Editing a minibinder against a HIT family hydrolase

Target sequence: MFELDAVLERDSVWVGDFPLCQLRLINNRKAPWFILVPKCEEVEEIHHLDQEERVQLMAESCLVAETMQDIFSPDKLNVAAIGNKVRQLHLHHVARFESDECWPEPVWGKMTQEVYSEEELASILQKVTGLLADDLVTAYK

Starting binder sequence: MKTREERFARLARLEEIAAEVNVRLARIHEEEGMPRLVAAIREFDEPGVFEVQFVLGGRSGPFVFRNADLSDDPDIQEVVDAIMEKVKAQ

In silico complex, binder last:
Amino acid sequence: MFELDAVLERDSVWVGDFPLCQLRLINNRKAPWFILVPKCEEVEEIHHLDQEERVQLMAESCLVAETMQDIFSPDKLNVAAIGNKVRQLHLHHVARFESDECWPEPVWGKMTQEVYSEEELASILQKVTGLLADDLVTAYK
Amino acid sequence: MKTREERFARLARLEEIAAEVNVRLARIHEEEGMPRLVAAIREFDEPGVFEVQFVLGGRSGPFVFRNADLSDDPDIQEVVDAIMEKVKAQ
């Protein structure tokens, strides 16, 4: 039975589900920052996924990356799995700007948090889910 | 697979729907005492299937509905009316 890590649930907002992953938005308005969490029990590393799952993960990651490029027009995307504090596999996607707080350094361990307003969250959710409408699965069962 | 242009056209329509839904949610909050909700709207490939995702603190989860009464190519107000009818029924 898949269960989302409590820290990930606390620090992010659910965006939608892909066939393999939950897509979540990290609650920090300073940088558009999404994670993909494979809905797989006891998975901590990419190589714990089987071959079909790894292919699917990369496909979903590319959809997120393309959507982030379209919405935010970042100078670069940073994509990483960093599990030293939260061991559950989660693949970060961070939109980076030369003007952002941390450029050119990675955000992990450096960027301070500023939470979104409800209106800001709704706006981002609207844009992301609207562009991914053909790719996200319905939450209703 | 939809083109980038087609995806953005769908988004623009959904943003217009969401803007009107949010105006109505704010009004019923002020006038009827319902919780203050902000919504994002999704439409799926199957016509008339929408998900409304509410953003409010500890309240979460999509509301999905199918409206059989929508016309084949509904205008924005028809869609907004259908969504609000379902929201108020909750």
């Amino acid at each position: 039975m898949f269960e989302l890590d409590a820290v990930l649930e606390r620090d992010s907002v659910w965006v939608g589900d892909f066939p393999l992953c939950q897509l979540r938005l990290i609650n920090n308005r300073k940088a558009p920052w999404f994670i993909l969490v494979p809905k797989c029990e006891e998975v901590e590393e990419i190589h714990h996924l089987d071959q079909e799952e790894r292919v699917q993960l990369m496909a979903e990651s590319c959809l997120v990356a393309e959507t982030m490029q379209d919405i935010f027009s970042p100078d670069k995307l940073n994509v990483a799995a960093i599990g030293n504090k939260v061991r559950q596999l989660h693949l970060h996607h961070v939109a980076r700007f030369e003007s952002d707080e941390c450029w050119p350094e990675p955000v992990w361990g450096k960027m301070t948090q500023e939470v979104y307003s409800e209106e800001e969250l709704a706006s981002i959710l609207q844009k992301v889910t609207g562009l991914l409408a053909d790719d996200l699965v319905t939450a209703y069962k | 697979m939809k083109t980038r242009e087609e995806r953005f056209a769908r988004l623009a329509r959904l943003e217009e729907i969401a803007a009107e839904v949010n105006v109505r949610l704010a009004r019923i909050h002020e006038e009827e005492g319902m919780p203050r909700l902000v919504a994002a709207i999704r439409e799926f490939d199957e016509p008339g299937v929408f998900e409304v995702q509410f953003v409010l603190g500890g309240r979460s989860g999509p509301f999905v509905f199918r409206n059989a009464d929508l016309s084949d190519d509904p205008d924005i107000q028809e869609v907004v009316d259908a969504i609000m009818e379902k929201v108020k029924a909750q």

The target was a diadenosine tetraphosphate (Ap4A) hydrolase, or another HIT family hydrolase, from Marinomonas fungiae, possibly just one domain of it. The site centred on the target's helical stretch from Glu118 to Asp134, along with the loop that follows, a strand carrying Trp14, and Glu9 and Asp70 nearby. The 90-residue binder met this surface mainly with its first helix and three strands.

Every structure and binding outcome here was computed, and none was measured. Each mutant was built from the working design, meaning the best one up to that point, and compared with it. All edits were to the binder.

The first mutant carried Val23Ala, in the binder's first helix, where the valine had no steady contact with the target. It was predicted to bind more weakly and was set aside. Alanine made no lasting contact either, so the interface offered no explanation. The smaller side chain may have left the binder's own fold less well packed.

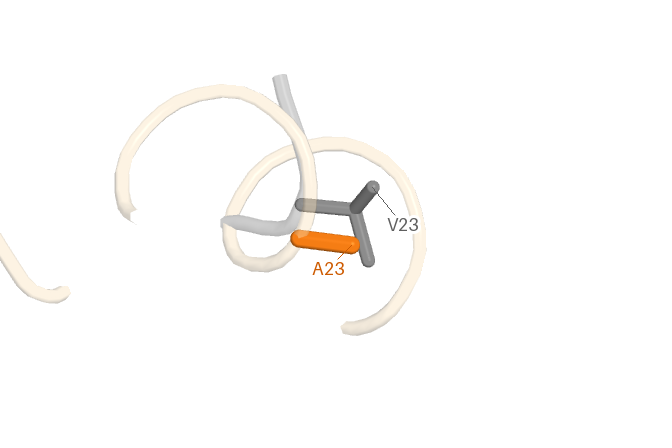
Val23Ala, with no target residue near enough to draw; close-ups show the old side chain in gray, the new one in orange and target residues in blue. Only one of the repeated predictions is pictured each time, with dashes for its possible hydrogen bonds; only those that persist from model to model count as bonds in the text.

Next came Ile41Val with Asn67Ser. Ile41, on the first strand, made a backbone hydrogen bond to target Gln126, while Asn67 sat in a loop without stable target contacts. The pair was expected to hurt badly, and the binder could no longer be placed reliably. Valine can make the same backbone bond as isoleucine, so the contacts did not account for the loss.

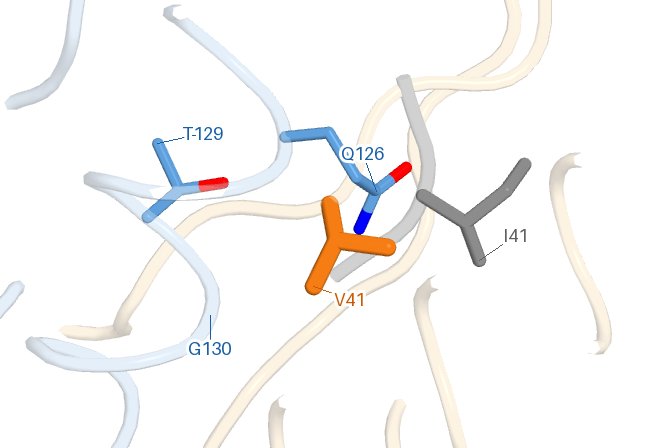
Ile41Val overlaid on the working design's pose, near target Gln126, Thr129 and Gly130.

Leu14Ile, Arg42Met and Val64Asp were tried together. In the helix, Leu14 grazed target Gln126 and Gly130. On the strands, Arg42 lay against target Thr129 and Val64 against target Tyr140. Predicted binding was far weaker, with no dependable placement. Putting a charge against an aromatic ring or removing arginine's polar tip could each have been costly, but the edits could not be separated.

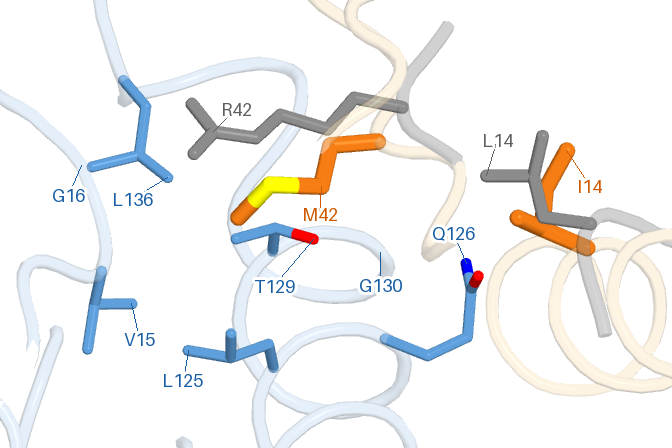
Arg42Met and Leu14Ile overlaid on the working design's pose, with target residues including Gln126, Thr129 and Gly130.

Ile41Val returned, now with Gly61His. Ile41 had its backbone bond to target Gln126, and Gly61, on the third strand, had no regular target partner. This mutant was predicted to bind more tightly and became the working design. Val41 kept the bond and His61 added no steady contact, leaving the gain unexplained at the interface. Since valine was acceptable here, the earlier loss may have come from Asn67Ser, unless His61 was compensating.

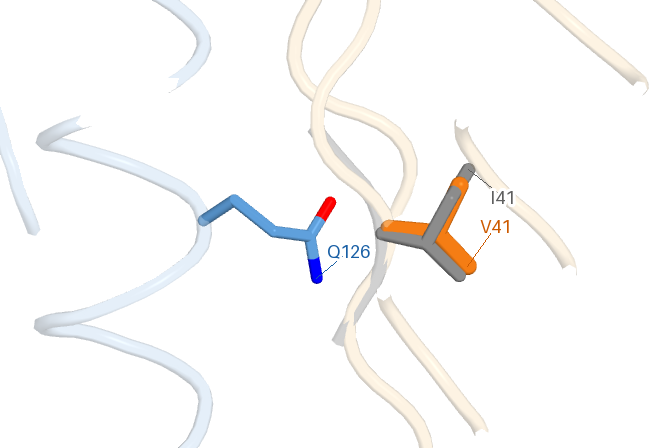
Ile41Val beside target Gln126.

The following mutant combined Arg7Ala, Ala40Ser and Glu51Asp. Arg7, in the helix, now only brushed target Leu131. Ala40, on the first strand, nestled against target Leu125 and Gln126, and Glu51, on the second, lightly touched target Trp14 and Ala139. It was predicted to bind much more weakly, and its position became uncertain. A hydroxyl pressed against leucine was one plausible cause, though either shortened side chain could also have mattered.

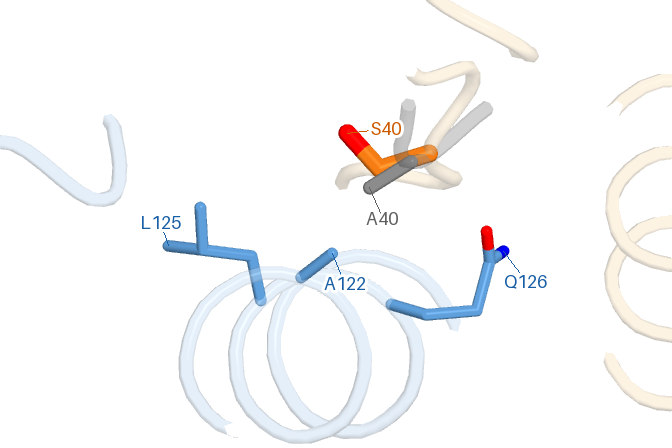
Ala40Ser overlaid on the working design's pose, facing target Ala122, Leu125 and Gln126.

Arg7Gly then changed the helix residue that skimmed target Leu131, with no accompanying edit. It was expected to hurt a great deal. Gly7 still just reached Leu131, but elsewhere binder Arg59 lost a salt bridge to target Glu9, and binder Ser60 lost a hydrogen bond to the backbone of target Trp14. The long arginine, also missing from the previous mutant, may have helped hold the binder in position, and glycine could have loosened the helix as well.

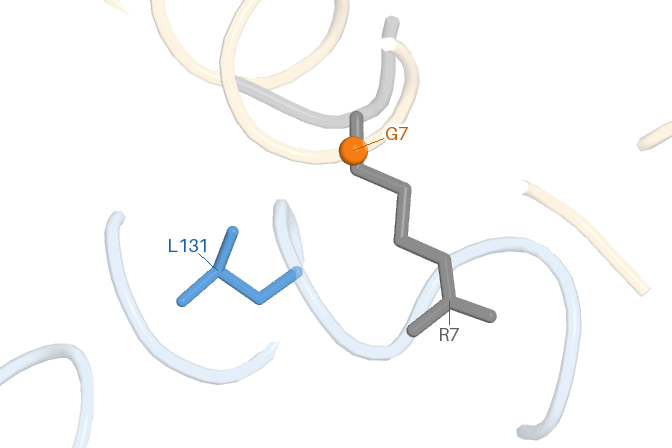
Arg7Gly next to target Leu131.

Arg4Pro, Val38His and Arg66Met arrived as a set. Arg4, in the helix, formed a salt bridge with target Asp70, and Val38, on the first strand, rested on target Glu119 and Ala122. Arg66, on the third strand, had no consistent contact. The prediction was for far weaker binding, without a trustworthy pose. Proline cannot form that salt bridge and tends to disrupt helices, while histidine may have fitted poorly against the small Ala122.

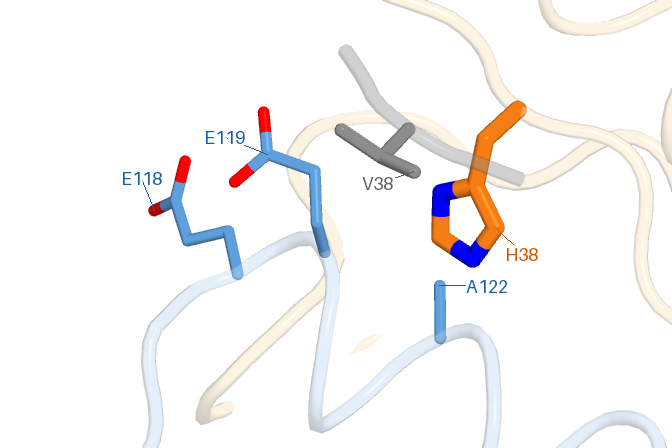
Val38His overlaid on the working design's pose, by target Glu118, Glu119 and Ala122.

Another mutant brought Arg36Lys, Glu43Gln and Phe65Tyr. Arg36, in a loop, made a salt bridge with target Glu119. Glu43, on the first strand, glanced off target Ala133, and Phe65, on the third, had no steady target contact. Together they were expected to help, and all three entered the working design.

Lys36 preserved the salt bridge, and Gln43 and Tyr65 behaved much like the residues they replaced. Elsewhere, binder Val38 gained packing against target Glu118, while binder Gly57 lost its backbone hydrogen bond to that residue. Dropping a negative charge may have suited this acidic surface, but no single edit could be credited.

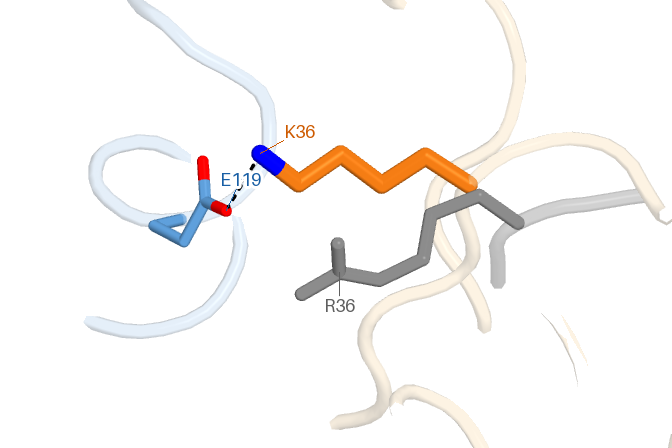
Arg36Lys beside target Glu119.

Ala39Val was paired with Pro62Glu. Ala39, on the first strand, had only slight contact with target Ala122 and Gln126, whereas Pro62, on the third, sat against target Trp14. This mutant was predicted to bind far more weakly and had no convincing placement. Proline's nonpolar ring pairs well with tryptophan, so glutamate was probably a poor substitute, although the bulkier valine could have contributed.

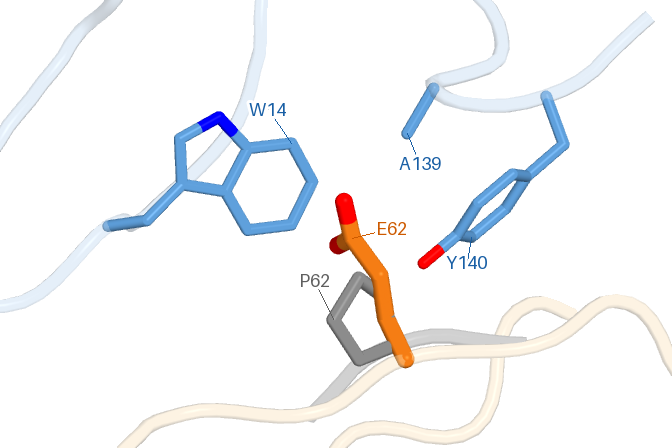
Pro62Glu overlaid on the working design's pose, near target Trp14, Ala139 and Tyr140.

Lys36Gly and Val38Gln altered one end of the interface, where Lys36 paired with target Glu119 and Val38 covered target Glu118, Glu119 and Ala122. They were expected to hurt severely, and the pose became unreliable. Glycine had no charge to offer, and glutamine replaced a compact nonpolar group with a flexible polar one. Either change might have undone the fit.

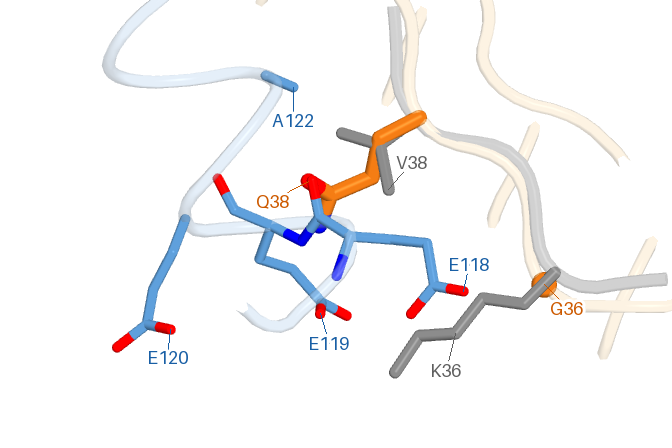
Val38Gln and Lys36Gly overlaid on the working design's pose, with target Glu118, Glu119, Glu120 and Ala122.

Phe44Leu was a single edit in the loop after the first strand, where phenylalanine leaned on target Thr138. The mutant was predicted to bind more tightly and took over as the working design. Leu44 hardly reached Thr138, so the gain did not come from extra contact there. Leucine may simply have sat more comfortably in the loop than the large ring had.

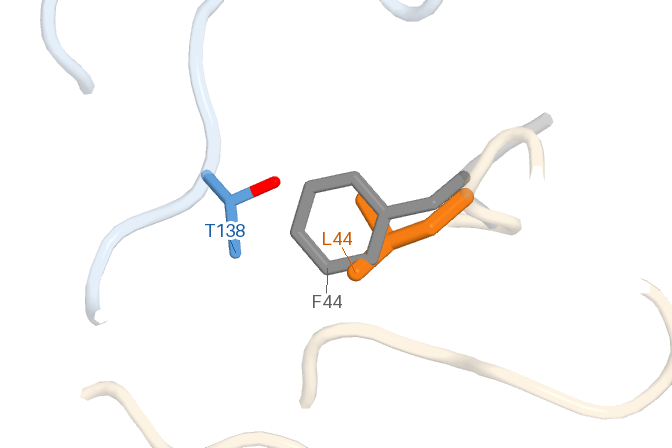
Phe44Leu next to target Thr138.

Leu11Met and Leu44Ile followed. Leu11, in the helix, fitted against target Gln126, Lys127 and Leu131, and Leu44 had its faint contact with target Thr138. Predicted binding fell sharply. Met11 kept Lys127 and Leu131 but traded Gln126 for Gly130, and Ile44 restored packing against Thr138. Methionine may have seated the helix differently, or close contact with Thr138 may have been unhelpful, as the phenylalanine result had suggested.

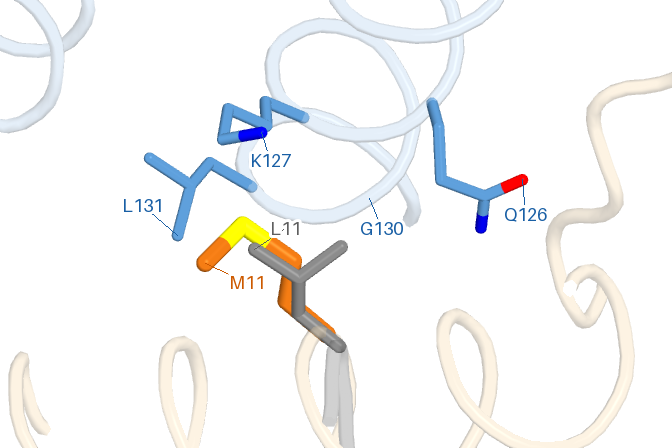
Leu11Met among target Gln126, Lys127, Gly130 and Leu131.

Ala18Met enlarged a helix residue that lay just within reach of target Gln126. On its own it was expected to hurt greatly, and no reliable complex emerged. There was probably too little room for methionine, since binder Leu11, Ala40 and Val41 already gathered around that glutamine.

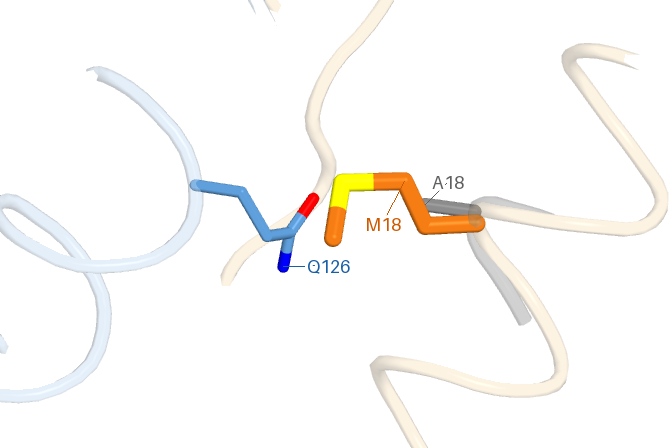
Ala18Met overlaid on the working design's pose, beside target Gln126.

Val38Asn, Glu51His and Val64Asp spanned all three strands. Val38 lay on target Glu118, Glu119 and Ala122. Glu51 grazed target Trp14, Thr138 and Ala139, and Val64 by now only brushed Thr138. The mutant was predicted to bind much more weakly, with its placement in doubt. Histidine, glutamine and now asparagine at position 38 had all accompanied large losses, suggesting a preference for a nonpolar side chain, though none was tested alone. Asp64 had also featured in an earlier loss.

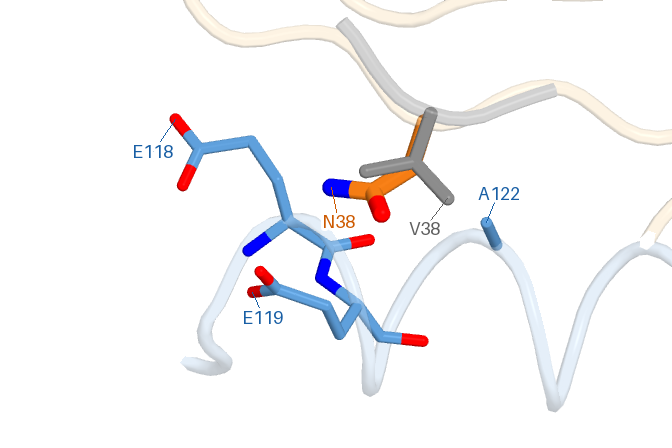
Val38Asn overlaid on the working design's pose, facing target Glu118, Glu119 and Ala122.

Gln53Trp and Pro62Lys changed residues that both packed against target Trp14. Gln53, on the second strand, also hydrogen bonded to the backbone of target Val15. The edits were expected to do serious harm, and the binder found no well-defined position. Tryptophan may have been too large to reproduce glutamine's fit, and lysine, like glutamate before it, lacked proline's compact ring.

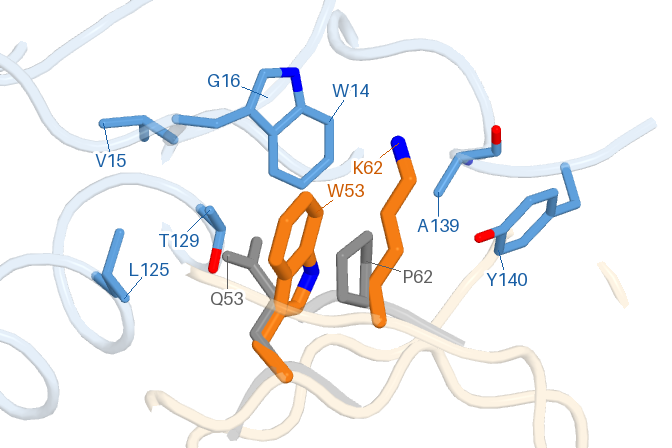
Gln53Trp and Pro62Lys overlaid on the working design's pose, with target residues including Trp14, Val15 and Tyr140.

Val64Leu lengthened the third-strand residue that lightly touched target Thr138. Predicted binding was about the same, so the working design kept valine. Leu64 packed against target Lys141, but that new contact brought no clear benefit. The position seemed to accept either nonpolar side chain.

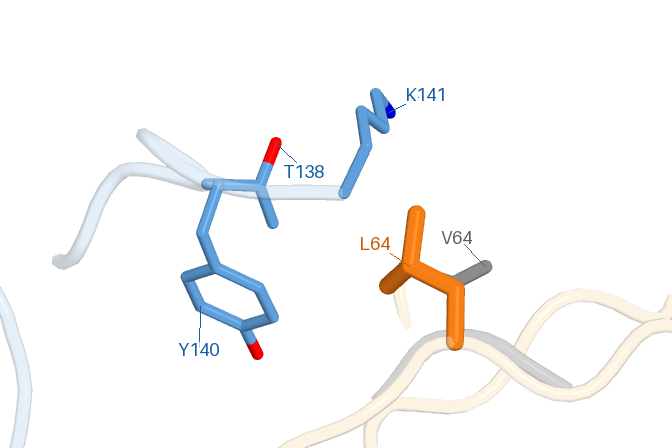
Val64Leu near target Thr138, Tyr140 and Lys141.

Val21Ile, Arg42Lys and Arg59Lys were all chemically conservative. Val21, in the helix, had no persistent target contact. Arg42 lay along target Thr129 and now hydrogen bonded to the backbone of target Ala133 and Val137, while Arg59 made its salt bridge with target Glu9. The mutant was predicted to bind far more weakly and could not be positioned with confidence. Lysine, like the methionine tried at position 42, lacks arginine's broad hydrogen-bonding tip. That may have mattered, though the other edits could share the blame.

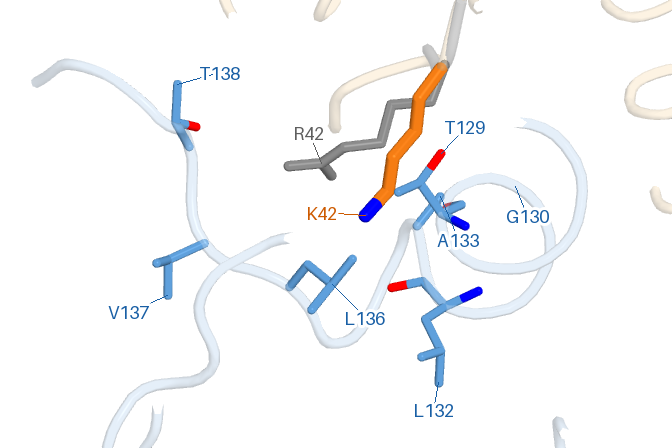
Arg42Lys overlaid on the working design's pose, with target residues including Thr129, Ala133 and Val137.

Arg10Gln came with Gln43His. Arg10, in the helix, formed a salt bridge with target Asp134, and Gln43 skimmed target Ala133. The pair was expected to hurt heavily, again leaving no credible pose. Losing the positive charge opposite Asp134 was a likely cause, especially with binder Asp45 close to the same aspartate, but histidine's part remained unknown.

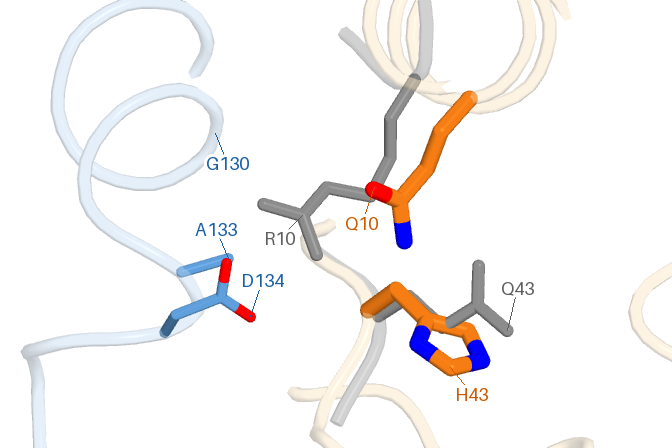
Arg10Gln and Gln43His overlaid on the working design's pose, near target Gly130, Ala133 and Asp134.

The best design overall was the one reached with Phe44Leu, which also carried Arg36Lys, Ile41Val, Glu43Gln, Gly61His and Phe65Tyr. It was predicted to bind far more tightly than the starting binder, with a confidently modelled interface.

Final binder sequence: MKTREERFARLARLEEIAAEVNVRLARIHEEEGMPKLVAAVRQLDEPGVFEVQFVLGGRSHPFVYRNADLSDDPDIQEVVDAIMEKVKAQ

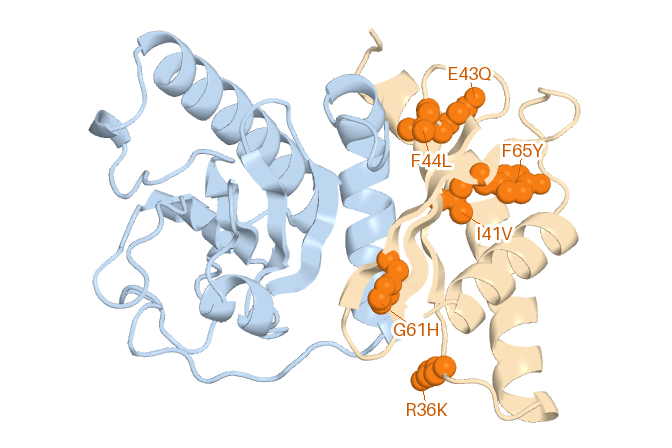
The whole final complex, with the target in pale blue, the binder in pale orange and side chains that differ from the start as orange spheres.

For this target, the predictions favored a close, largely nonpolar fit along its helix. Binder Phe8 and Leu11 covered target Leu131, Ala40 met target Leu125 and Gln126, and Val38 and Val55 lay over target Ala122. The backbone of binder residue 41 bonded to Gln126, and a small residue was preferred at nearby position 18. Target Trp14 was met by binder Pro62 and Gln53, with Ser60 bonding to its backbone.

Around this packing, the favored design offered complementary charges. Binder Arg4 faced target Asp70, Arg10 faced Asp134, Lys36 faced Glu119 and Arg59 faced Glu9, while binder Glu15 paired with target Lys127. Binder Arg42 reached the target's backbone at Ala133 and Val137, and leucine was the favored choice at position 44.

The clearest things to avoid, because they were tested alone, were glycine at binder position 7, methionine at 18 and, less severely, alanine at 23. Combined edits also argued against polar residues at 38 and 40, charged ones at 62 and 64, replacing Gln53 or Arg42, and removing the positive charges. The predicted gains came with little new contact, from edits that left the main packing and salt bridges in place.